Designing a nanobody against a Streptomyces carrier domain

The target is a carrier domain-containing protein from Streptomyces, and the sequence used here may be just one domain of it.

Target: MTTLPPPSFEEQVATLLTTRFGIDKSDATPEATFSALELDSLAIVELSLALQEVFGVPVGEDELNAEHTIGDTAGIVAAKLGTSASGAGQEGTAG

The binder is a 126-residue nanobody, numbered sequentially along its chain.

Starting nanobody: EVQLVESGGGLVQPGGSLRLSCAASGRTASIALMAWFRQAPGQEREFVAGIWVIVGTPLYADSVRGRFTNSRDNSKNTLYLQMNSLRAEDTAVYYCAAVRAGYYDNYDSPSVMQYWGQGTLVTVSS

Structure prediction before any mutation:
């Protein structure tokens, strides 16, 4: 029996852009800058809110800008999730 | 918080089909994985199927691959399990489960899941 790996954060961020921001799948590569994807400042703020929503980590409006890429953004999310899980593994919560 | 409510269980003959539903409500936006587990009498809960919410990638235990199909309706926060070619060994209480985004080693382990439904009984008997 083989445990399948979880989807990468790059894949998940790209999917958010294609499904929620109307970006064509062929354009949503890890190297694509938000300016190349023609995201304006409002769209970048909306992206930061969507990331905070779906990943459950804070993403400030000044943490993303037009020169960031999908790859940069995935790295930001991964770091925040890793920081919240520091050292001890997954904490359980009771509602 | 998150509430999960299963439905669709029942009695079915071997070779038959059933479709289970799991409705999620509450703070569902950051749920990363939704899954089905089952528990037969005297056994531990075992993973059956799952789906990664953002990318939509389905996962299946080897025992159900090719017979069960997991799908999700994003607009309704509802997870479905289509069970075909049912066998007596599929008899169990089926549970919906969910976990939020994070780093997890064993996504098919009950211990990773943060939210559970109350279960729906599936009986496969001739």
């Amino acid at each position: 029996m083989t445990t399948l790996p979880p989807p990468s954060f790059e894949e998940q961020v790209a999917t958010l852009l294609t499904t929620r921001f109307g970006i064509d799948k062929s354009d949503a590569t890890p190297e694509a800058t938000f300016s190349a994807l023609e995201l304006d400042s409002l769209a970048i703020v909306e992206l930061s809110l969507a990331l905070q929503e779906v990943f459950g980590v804070p993403v400030g409006e000044d943490e993303l800008n037009a020169e960031h890429t999908i790859g940069d953004t995935a790295g930001i999310v991964a770091a925040k999730l890793g920081t919240s899980a520091s050292g001890a593994g997954q904490e359980g919560t009771a509602g | 918080e998150v509430q999960l409510v299963e439905s669709g269980g029942g009695l079915v003959q071997p070779g038959g089909s059933l479709r289970l539903s799991c409705a999620a409500s509450g703070r569902t936006a950051s749920i990363a994985l939704m899954a089905w587990f089952r528990q037969a009498p005297g056994q531990e809960r075992e993973f059956v199927a799952g789906i990664w919410v953002i990318v939509g990638t389905p996962l299946y235990a080897d025992s159900v691959r090719g017979r069960f199909t997991n799908s999700r309706d994003n607009s309704k926060n509802t997870l479905y399990l289509q069970m075909n070619s049912l066998r007596a060994e599929d008899t169990a209480v089926y549970y919906c489960a969910a976990v939020r985004a994070g780093y997890y080693d064993n996504y098919d382990s009950p211990s990773v899941m943060q939210y559970w439904g109350q279960g729906t009984l599936v009986t496969v008997s001739s």

The site combines the target's proline-rich N-terminal loop, around Leu4, Pro6 and Pro7, with a helical surface that includes Phe9, Gln12, Val54, Phe55 and Leu81. All three of the nanobody's binding loops, CDR1, CDR2 and CDR3, reach it. Every structure and effect described here is a model's prediction, plausible but untested by experiment. Each round is compared with the parent sequence, meaning the best design so far.

Round 1. Gln114→Glu puts a negative charge on a CDR3 residue that has no steady contact with the target. The mutation is predicted to diminish binding, and the model cannot place the variant with confidence. Repulsion from the target's Glu91 is one possibility, though no lost contact explains the result.

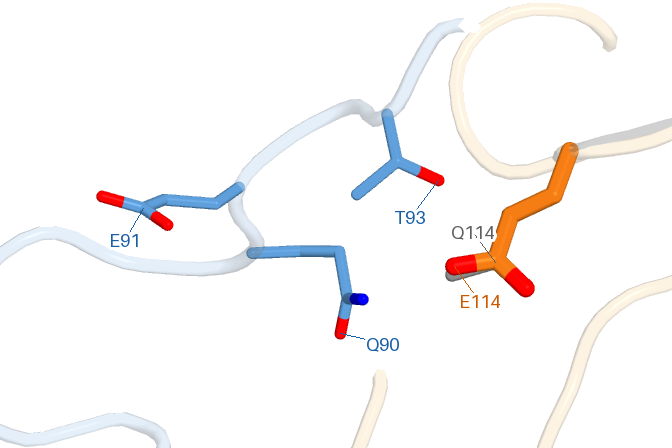
Gln114→Glu laid onto the parent's pose near target Gln90, Glu91 and Thr93, with the old side chain gray, the new one orange and target residues blue. Only one of the repeated predictions is pictured each time, with dashes for its possible hydrogen bonds; the text follows the consensus of the predictions, so the two can differ.

Round 2. Ser30→Thr/Ile54→Val alters CDR1 and CDR2 together. Ser30 rests on the target's Val54, while Ile54 sits among its Gln12, Thr15, Leu16, Val54 and Phe55. The pair is predicted to diminish binding sharply, leaving no reliable pose. Valine is a carbon shorter and may underfill that largely hydrophobic patch, but either mutation could be responsible.

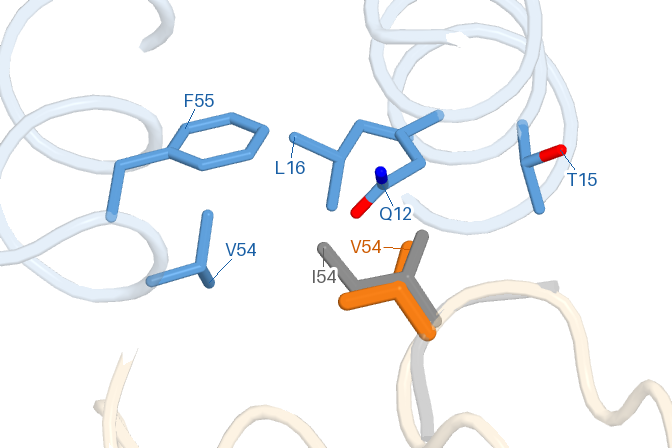
Ile54→Val laid onto the parent's pose, with target Gln12, Thr15, Leu16, Val54 and Phe55.

Round 3. Ala29→Gly removes the methyl group from a CDR1 residue that lies against the target's Glu53. Predicted binding is greatly diminished, and the docking becomes uncertain. Glycine offers less surface and more backbone freedom, so it may loosen the loop.

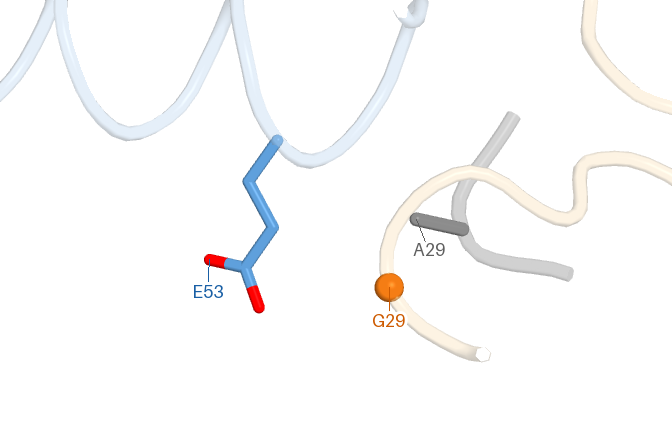
Ala29→Gly beside target Glu53.

Round 4. Ala29→Leu tries a larger side chain against the same target residue, Glu53. This too is predicted to diminish binding severely, with no trustworthy pose. Since both shrinking and enlarging it cost so much, alanine probably fits a tight space or supports the shape of CDR1.

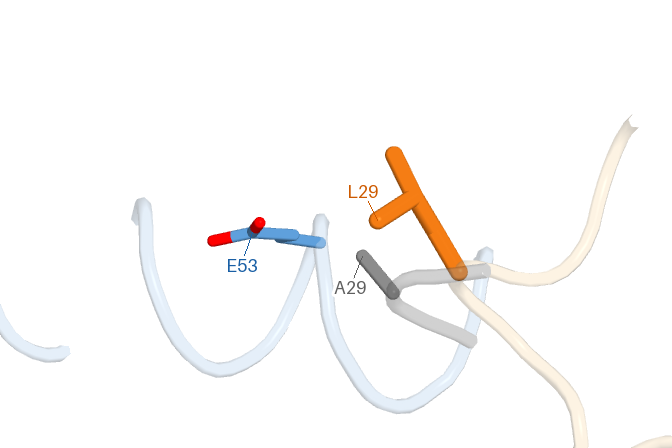
Ala29→Leu beside target Glu53.

Round 5. Trp52→Met/Tyr107→Val replaces two aromatic residues. Trp52 in CDR2 covers the target's Pro6 and Pro7, and Tyr107 in CDR3 also meets Pro6. The model predicts much diminished binding and settles on no clear arrangement. Aromatic faces stack well on proline rings, an interaction that neither replacement can reproduce, although their separate costs are unknown.

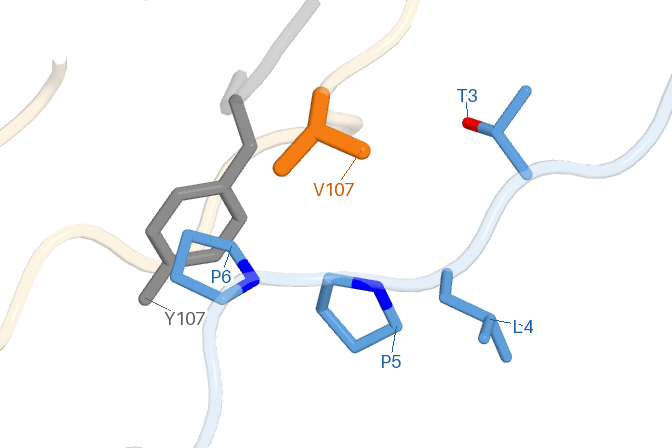
Tyr107→Val next to target Thr3, Leu4, Pro5 and Pro6.

Round 6. Asp105→Glu/Asp108→Tyr changes two acidic residues in CDR3. Asp105 has no lasting contact, and Asp108 only grazes the target's Met1 and Thr3. Together they are predicted to boost binding, and the variant becomes the parent sequence. Tyr108 lies against Met1 and Thr3 and hydrogen-bonds to the backbone of Thr2 and Leu4. The nanobody's Asp62 also gains a contact with Met1 and a hydrogen bond to the Thr2 backbone, while Glu105 makes no steady contact. A firmer hold on the target's N-terminus is the likely explanation, but neither mutation is tested alone.

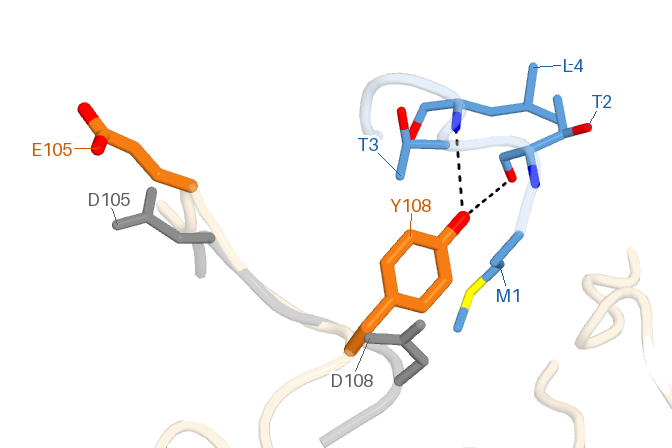
Asp105→Glu/Asp108→Tyr, with target Met1, Thr2, Thr3 and Leu4.

Round 7. Ser30→Asn lengthens the polar CDR1 side chain that rests on the target's Val54. Predicted binding is essentially unchanged, so the parent sequence stays. Asn30 reaches the target's Val54, Phe55 and Gly56, but the nanobody's Ala101 loses its contact with Leu81. The gain and the loss may cancel.

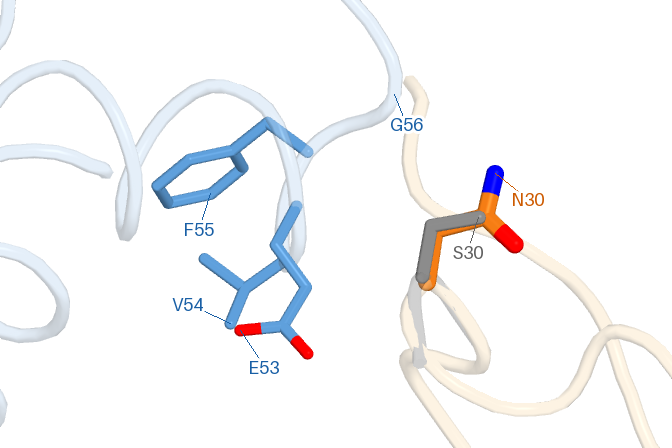
Ser30→Asn beside target Glu53, Val54, Phe55 and Gly56.

Round 8. Ser30→Ala/Tyr107→Thr trims two side chains. Ser30 contacts the target's Val54, and in this parent Tyr107 both covers Pro6 and hydrogen-bonds to the Leu4 backbone. The combination is predicted to diminish binding heavily, and no dependable pose emerges. Threonine is probably too short to do both of tyrosine's jobs, though the loss of the serine hydroxyl may contribute.

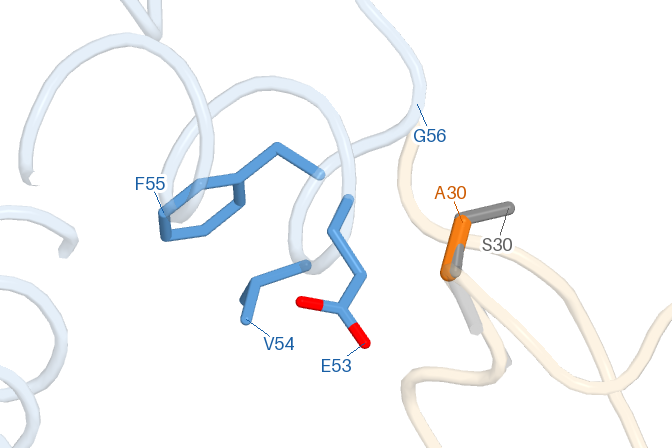
Ser30→Ala beside target Glu53, Val54, Phe55 and Gly56.

Round 9. Ser30→Lys/Ala101→Leu enlarges two small residues: Ser30, against the target's Val54, and Ala101 in CDR3, against its Phe55 and Leu81. Binding is predicted to be strongly diminished, with the nanobody's position left in doubt. Leucine suits hydrophobic neighbours chemically, but there may be no room for it, and the long, charged lysine could also be at fault.

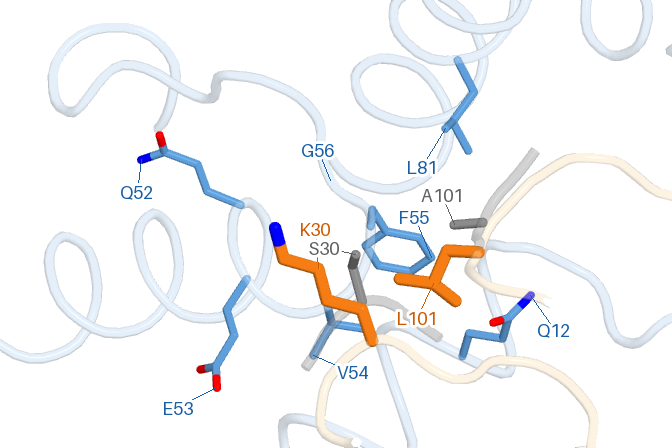
Ser30→Lys/Ala101→Leu, with target Gln12, Gln52, Glu53, Val54, Phe55, Gly56 and Leu81.

Round 10. Gly56→Glu adds an acidic side chain at a CDR2 position with no steady target contact. It is predicted to boost binding and joins Glu105 and Tyr108 in the parent sequence. Glu56 itself stays clear of the target. Elsewhere, the nanobody's Tyr103 gains contacts with the target's Pro6 and Ala88, and Ser30 eases away from the target's Val54. The effect appears indirect: replacing glycine may restrain CDR2 and shift how the loops sit, but the contacts do not establish this.

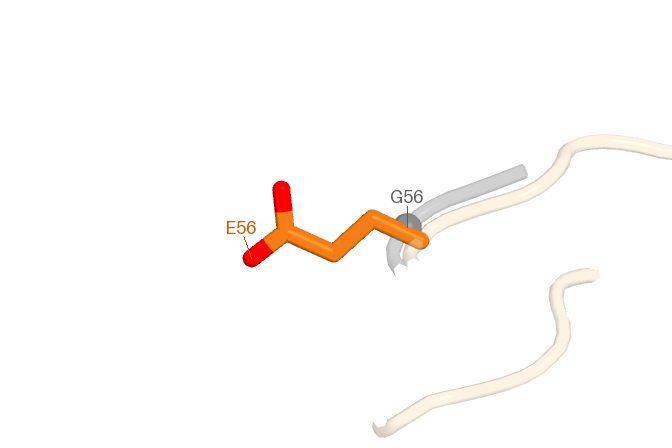
Gly56→Glu, with no target residue close enough to be drawn.

Round 11. Tyr103→Ser removes a CDR3 ring that lies against the target's Pro6, Phe9, Gly87 and Ala88, at a position whose backbone hydrogen-bonds to that of Gln90. The prediction is diminished binding. Ser103 merely brushes the target's Leu81, Gly82 and Ala85. It seems too small to bridge the N-terminal loop, Phe9 and the C-terminal tail as tyrosine does.

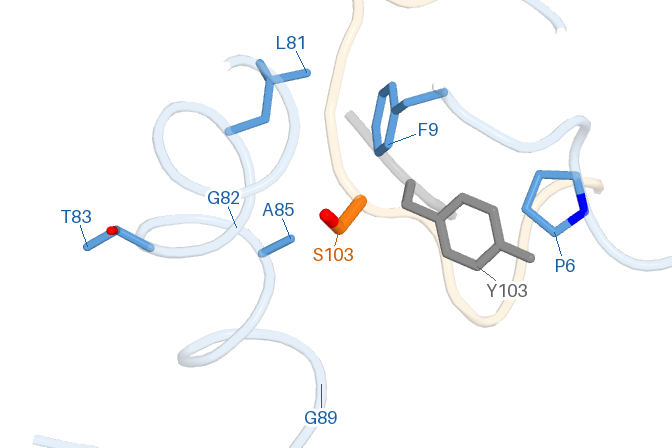
Tyr103→Ser, with target Pro6, Phe9, Leu81, Gly82, Thr83, Ala85 and Gly89.

Round 12. Ser30→Ala now comes alone, in a parent where the serine only skims the target's Glu53, Val54, Phe55 and Gly56. Dropping the hydroxyl is predicted to diminish binding. Ala30 keeps the same faint contacts, while the nanobody's Tyr103 loses the target's Ala88. The local contacts do not explain the decline, but the tolerance of asparagine in round 7 suggests that a polar group helps here.

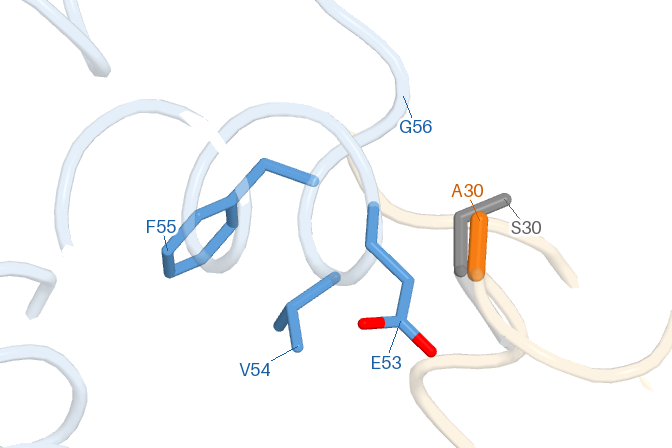
Ser30→Ala in the current parent, near target Glu53, Val54, Phe55 and Gly56.

Round 13. Ile54→Thr changes the CDR2 residue nestled against the target's Gln12, Thr15, Val54 and Phe55. On its own, it is predicted to diminish binding drastically, and the pose is no longer reliable. Threonine is shorter and brings a hydroxyl into a greasy patch. Along with the valine in round 2, this suggests that the site needs isoleucine's full hydrophobic bulk.

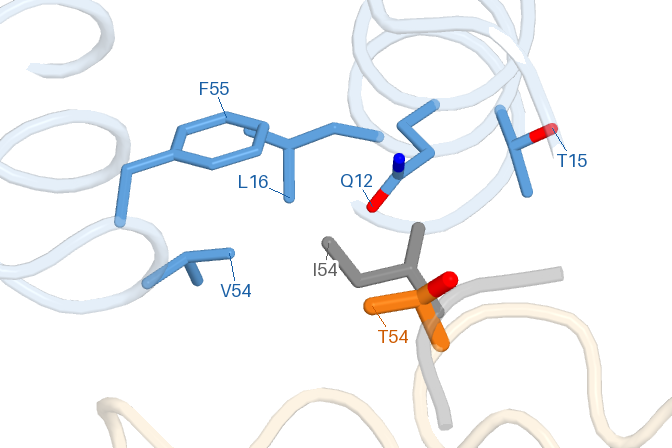
Ile54→Thr laid onto the parent's pose, with target Gln12, Thr15, Leu16, Val54 and Phe55.

Round 14. Tyr104→Phe takes the hydroxyl off a CDR3 ring that leans on Glu91 and Gly92 in the target's tail. The model predicts diminished binding and a shifted pose. Phe104 makes only glancing contact with the target's Pro6 and Gln90, and neighbouring Tyr103 lets go of Pro6 and Ala88. The hydroxyl may help seat the ring against this polar stretch, although no specific hydrogen bond is evident.

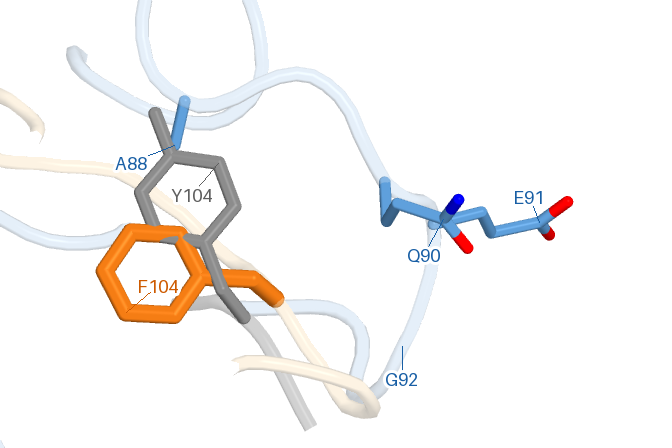
Tyr104→Phe near target Ala88, Gln90, Glu91 and Gly92.

Round 15. Ser30→Gly removes the side chain that lightly touches the target from Glu53 to Gly56. Predicted binding is diminished by a wide margin. Gly30 forms a backbone-to-backbone hydrogen bond with the target's Glu53, yet Tyr103 again loses Pro6 and Ala88. As at position 29, glycine may make CDR1 too flexible, a cost that one new bond does not repay.

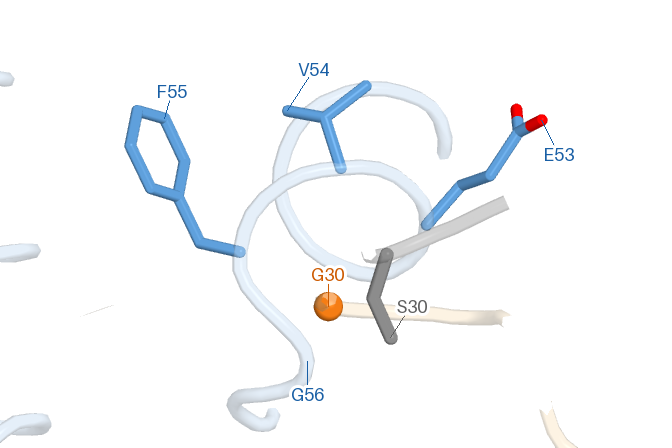
Ser30→Gly beside target Glu53, Val54, Phe55 and Gly56.

Round 16. Gly102→Leu adds a branched side chain where CDR3 just brushes the target's Phe9 and Leu81. The mutation is predicted to diminish binding steeply, and the model finds no convincing placement. Despite the hydrophobic neighbours, leucine may crowd the interface, or the loop may need a backbone turn that glycine makes most easily.

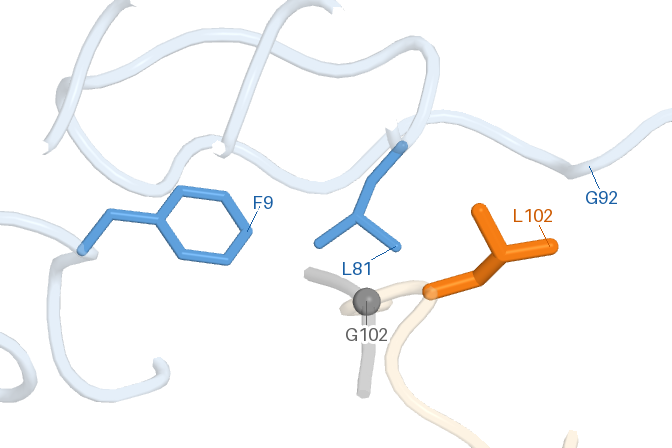
Gly102→Leu near target Phe9, Leu81 and Gly92.

Round 17. Ala29→His/Tyr103→Ile changes the alanine against the target's Glu53 and the tyrosine that spans its Pro6, Phe9, Gly87 and Ala88 and makes a backbone bond to Gln90. Greatly diminished binding is predicted. His29 still meets Glu53, but Ile103 holds no steady contact. Together with round 11, that points to a need for a broad ring at 103, though the larger residue at 29 may share the blame.

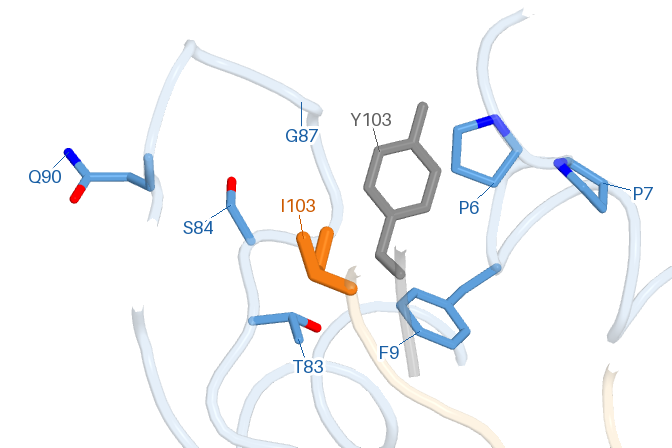
Tyr103→Ile, with target Pro6, Pro7, Phe9, Thr83, Ser84, Gly87 and Gln90.

Round 18. Trp52→Phe/Val55→Gln alters two CDR2 residues. Trp52 covers the target's Pro6 and Pro7, and Val55 tucks against its Pro7, Glu11 and Gln12. This pair is predicted to diminish binding substantially, leaving the pose unresolved. The smaller ring may cover the prolines less well, and glutamine may lack valine's compact nonpolar fit, but the two effects cannot be separated.

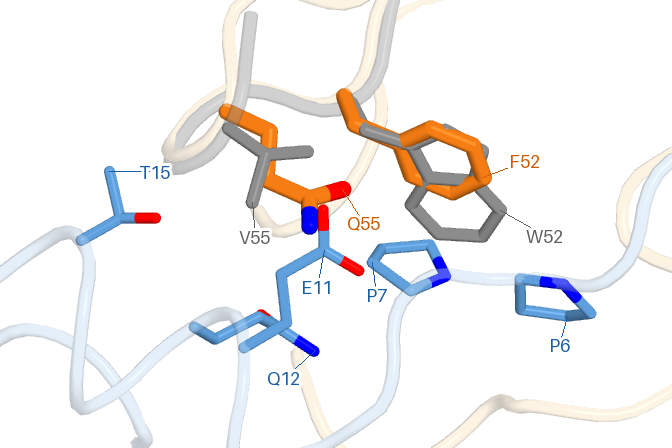
Trp52→Phe/Val55→Gln laid onto the parent's pose, with target Pro6, Pro7, Glu11, Gln12 and Thr15.

Round 19. Tyr104→Thr/Ser111→Arg replaces the ring on the target's Glu91 and Gly92, along with a CDR3 serine that has no steady contact. Binding is predicted to diminish, and the pose moves. Thr104 hardly reaches the target's Pro6, Arg111 finds no lasting partner, and Tyr103 loses Phe9 and Ala88. The resemblance to round 14 suggests that tyrosine's ring and hydroxyl work together to hold the tail, though arginine's part is unknown.

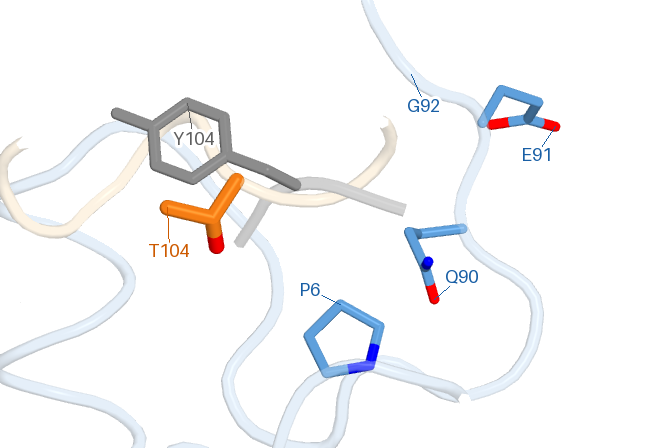
Tyr104→Thr near target Pro6, Gln90, Glu91 and Gly92.

The best design is the parent sequence from round 10, carrying Gly56→Glu/Asp105→Glu/Asp108→Tyr. It is predicted to bind far better than the starting nanobody, and its interface is modelled with confidence.

Final nanobody: EVQLVESGGGLVQPGGSLRLSCAASGRTASIALMAWFRQAPGQEREFVAGIWVIVETPLYADSVRGRFTNSRDNSKNTLYLQMNSLRAEDTAVYYCAAVRAGYYENYYSPSVMQYWGQGTLVTVSS

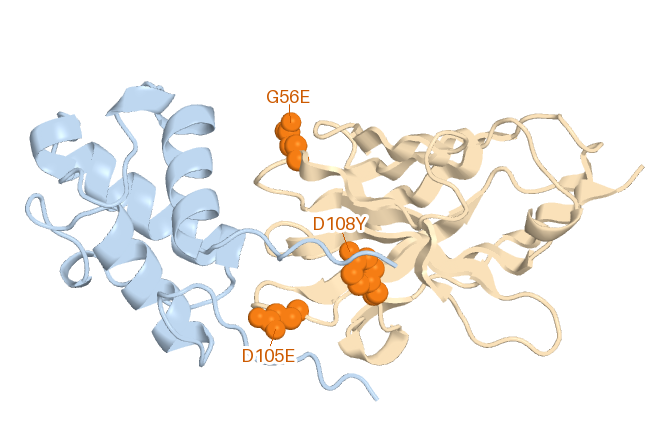
The final complex, with the target pale blue, the nanobody pale orange and the side chains that differ from the start as orange spheres.

For this target, the predictions favor a hydrophobic anchor with aromatic residues around it. The nanobody's Ile54 fills the patch at the target's Gln12, Thr15, Val54 and Phe55, with compact Val55 beside it. Trp52 and Tyr107 cover the N-terminal prolines, while Tyr108 and the framework residues Phe47 and Ala61 meet the target's Met1. The evidence for positions 52, 55, 107 and 108 comes only from paired mutations. Tyr103 links the target's Pro6 and Phe9 to its tail, and Tyr104 holds that tail at Glu91 and Gly92, where phenylalanine falls short.

Elsewhere, the predictions favor small residues: alanine at 29, glycine at 102, probably alanine at 101, and a small polar serine or asparagine at 30. Glutamate is favored over glycine at 56, even without touching the target. The changes to avoid are shrinking the anchor or the aromatic rings, adding bulk at the tight positions, putting glycine at 29 or 30, and placing a negative charge at 114.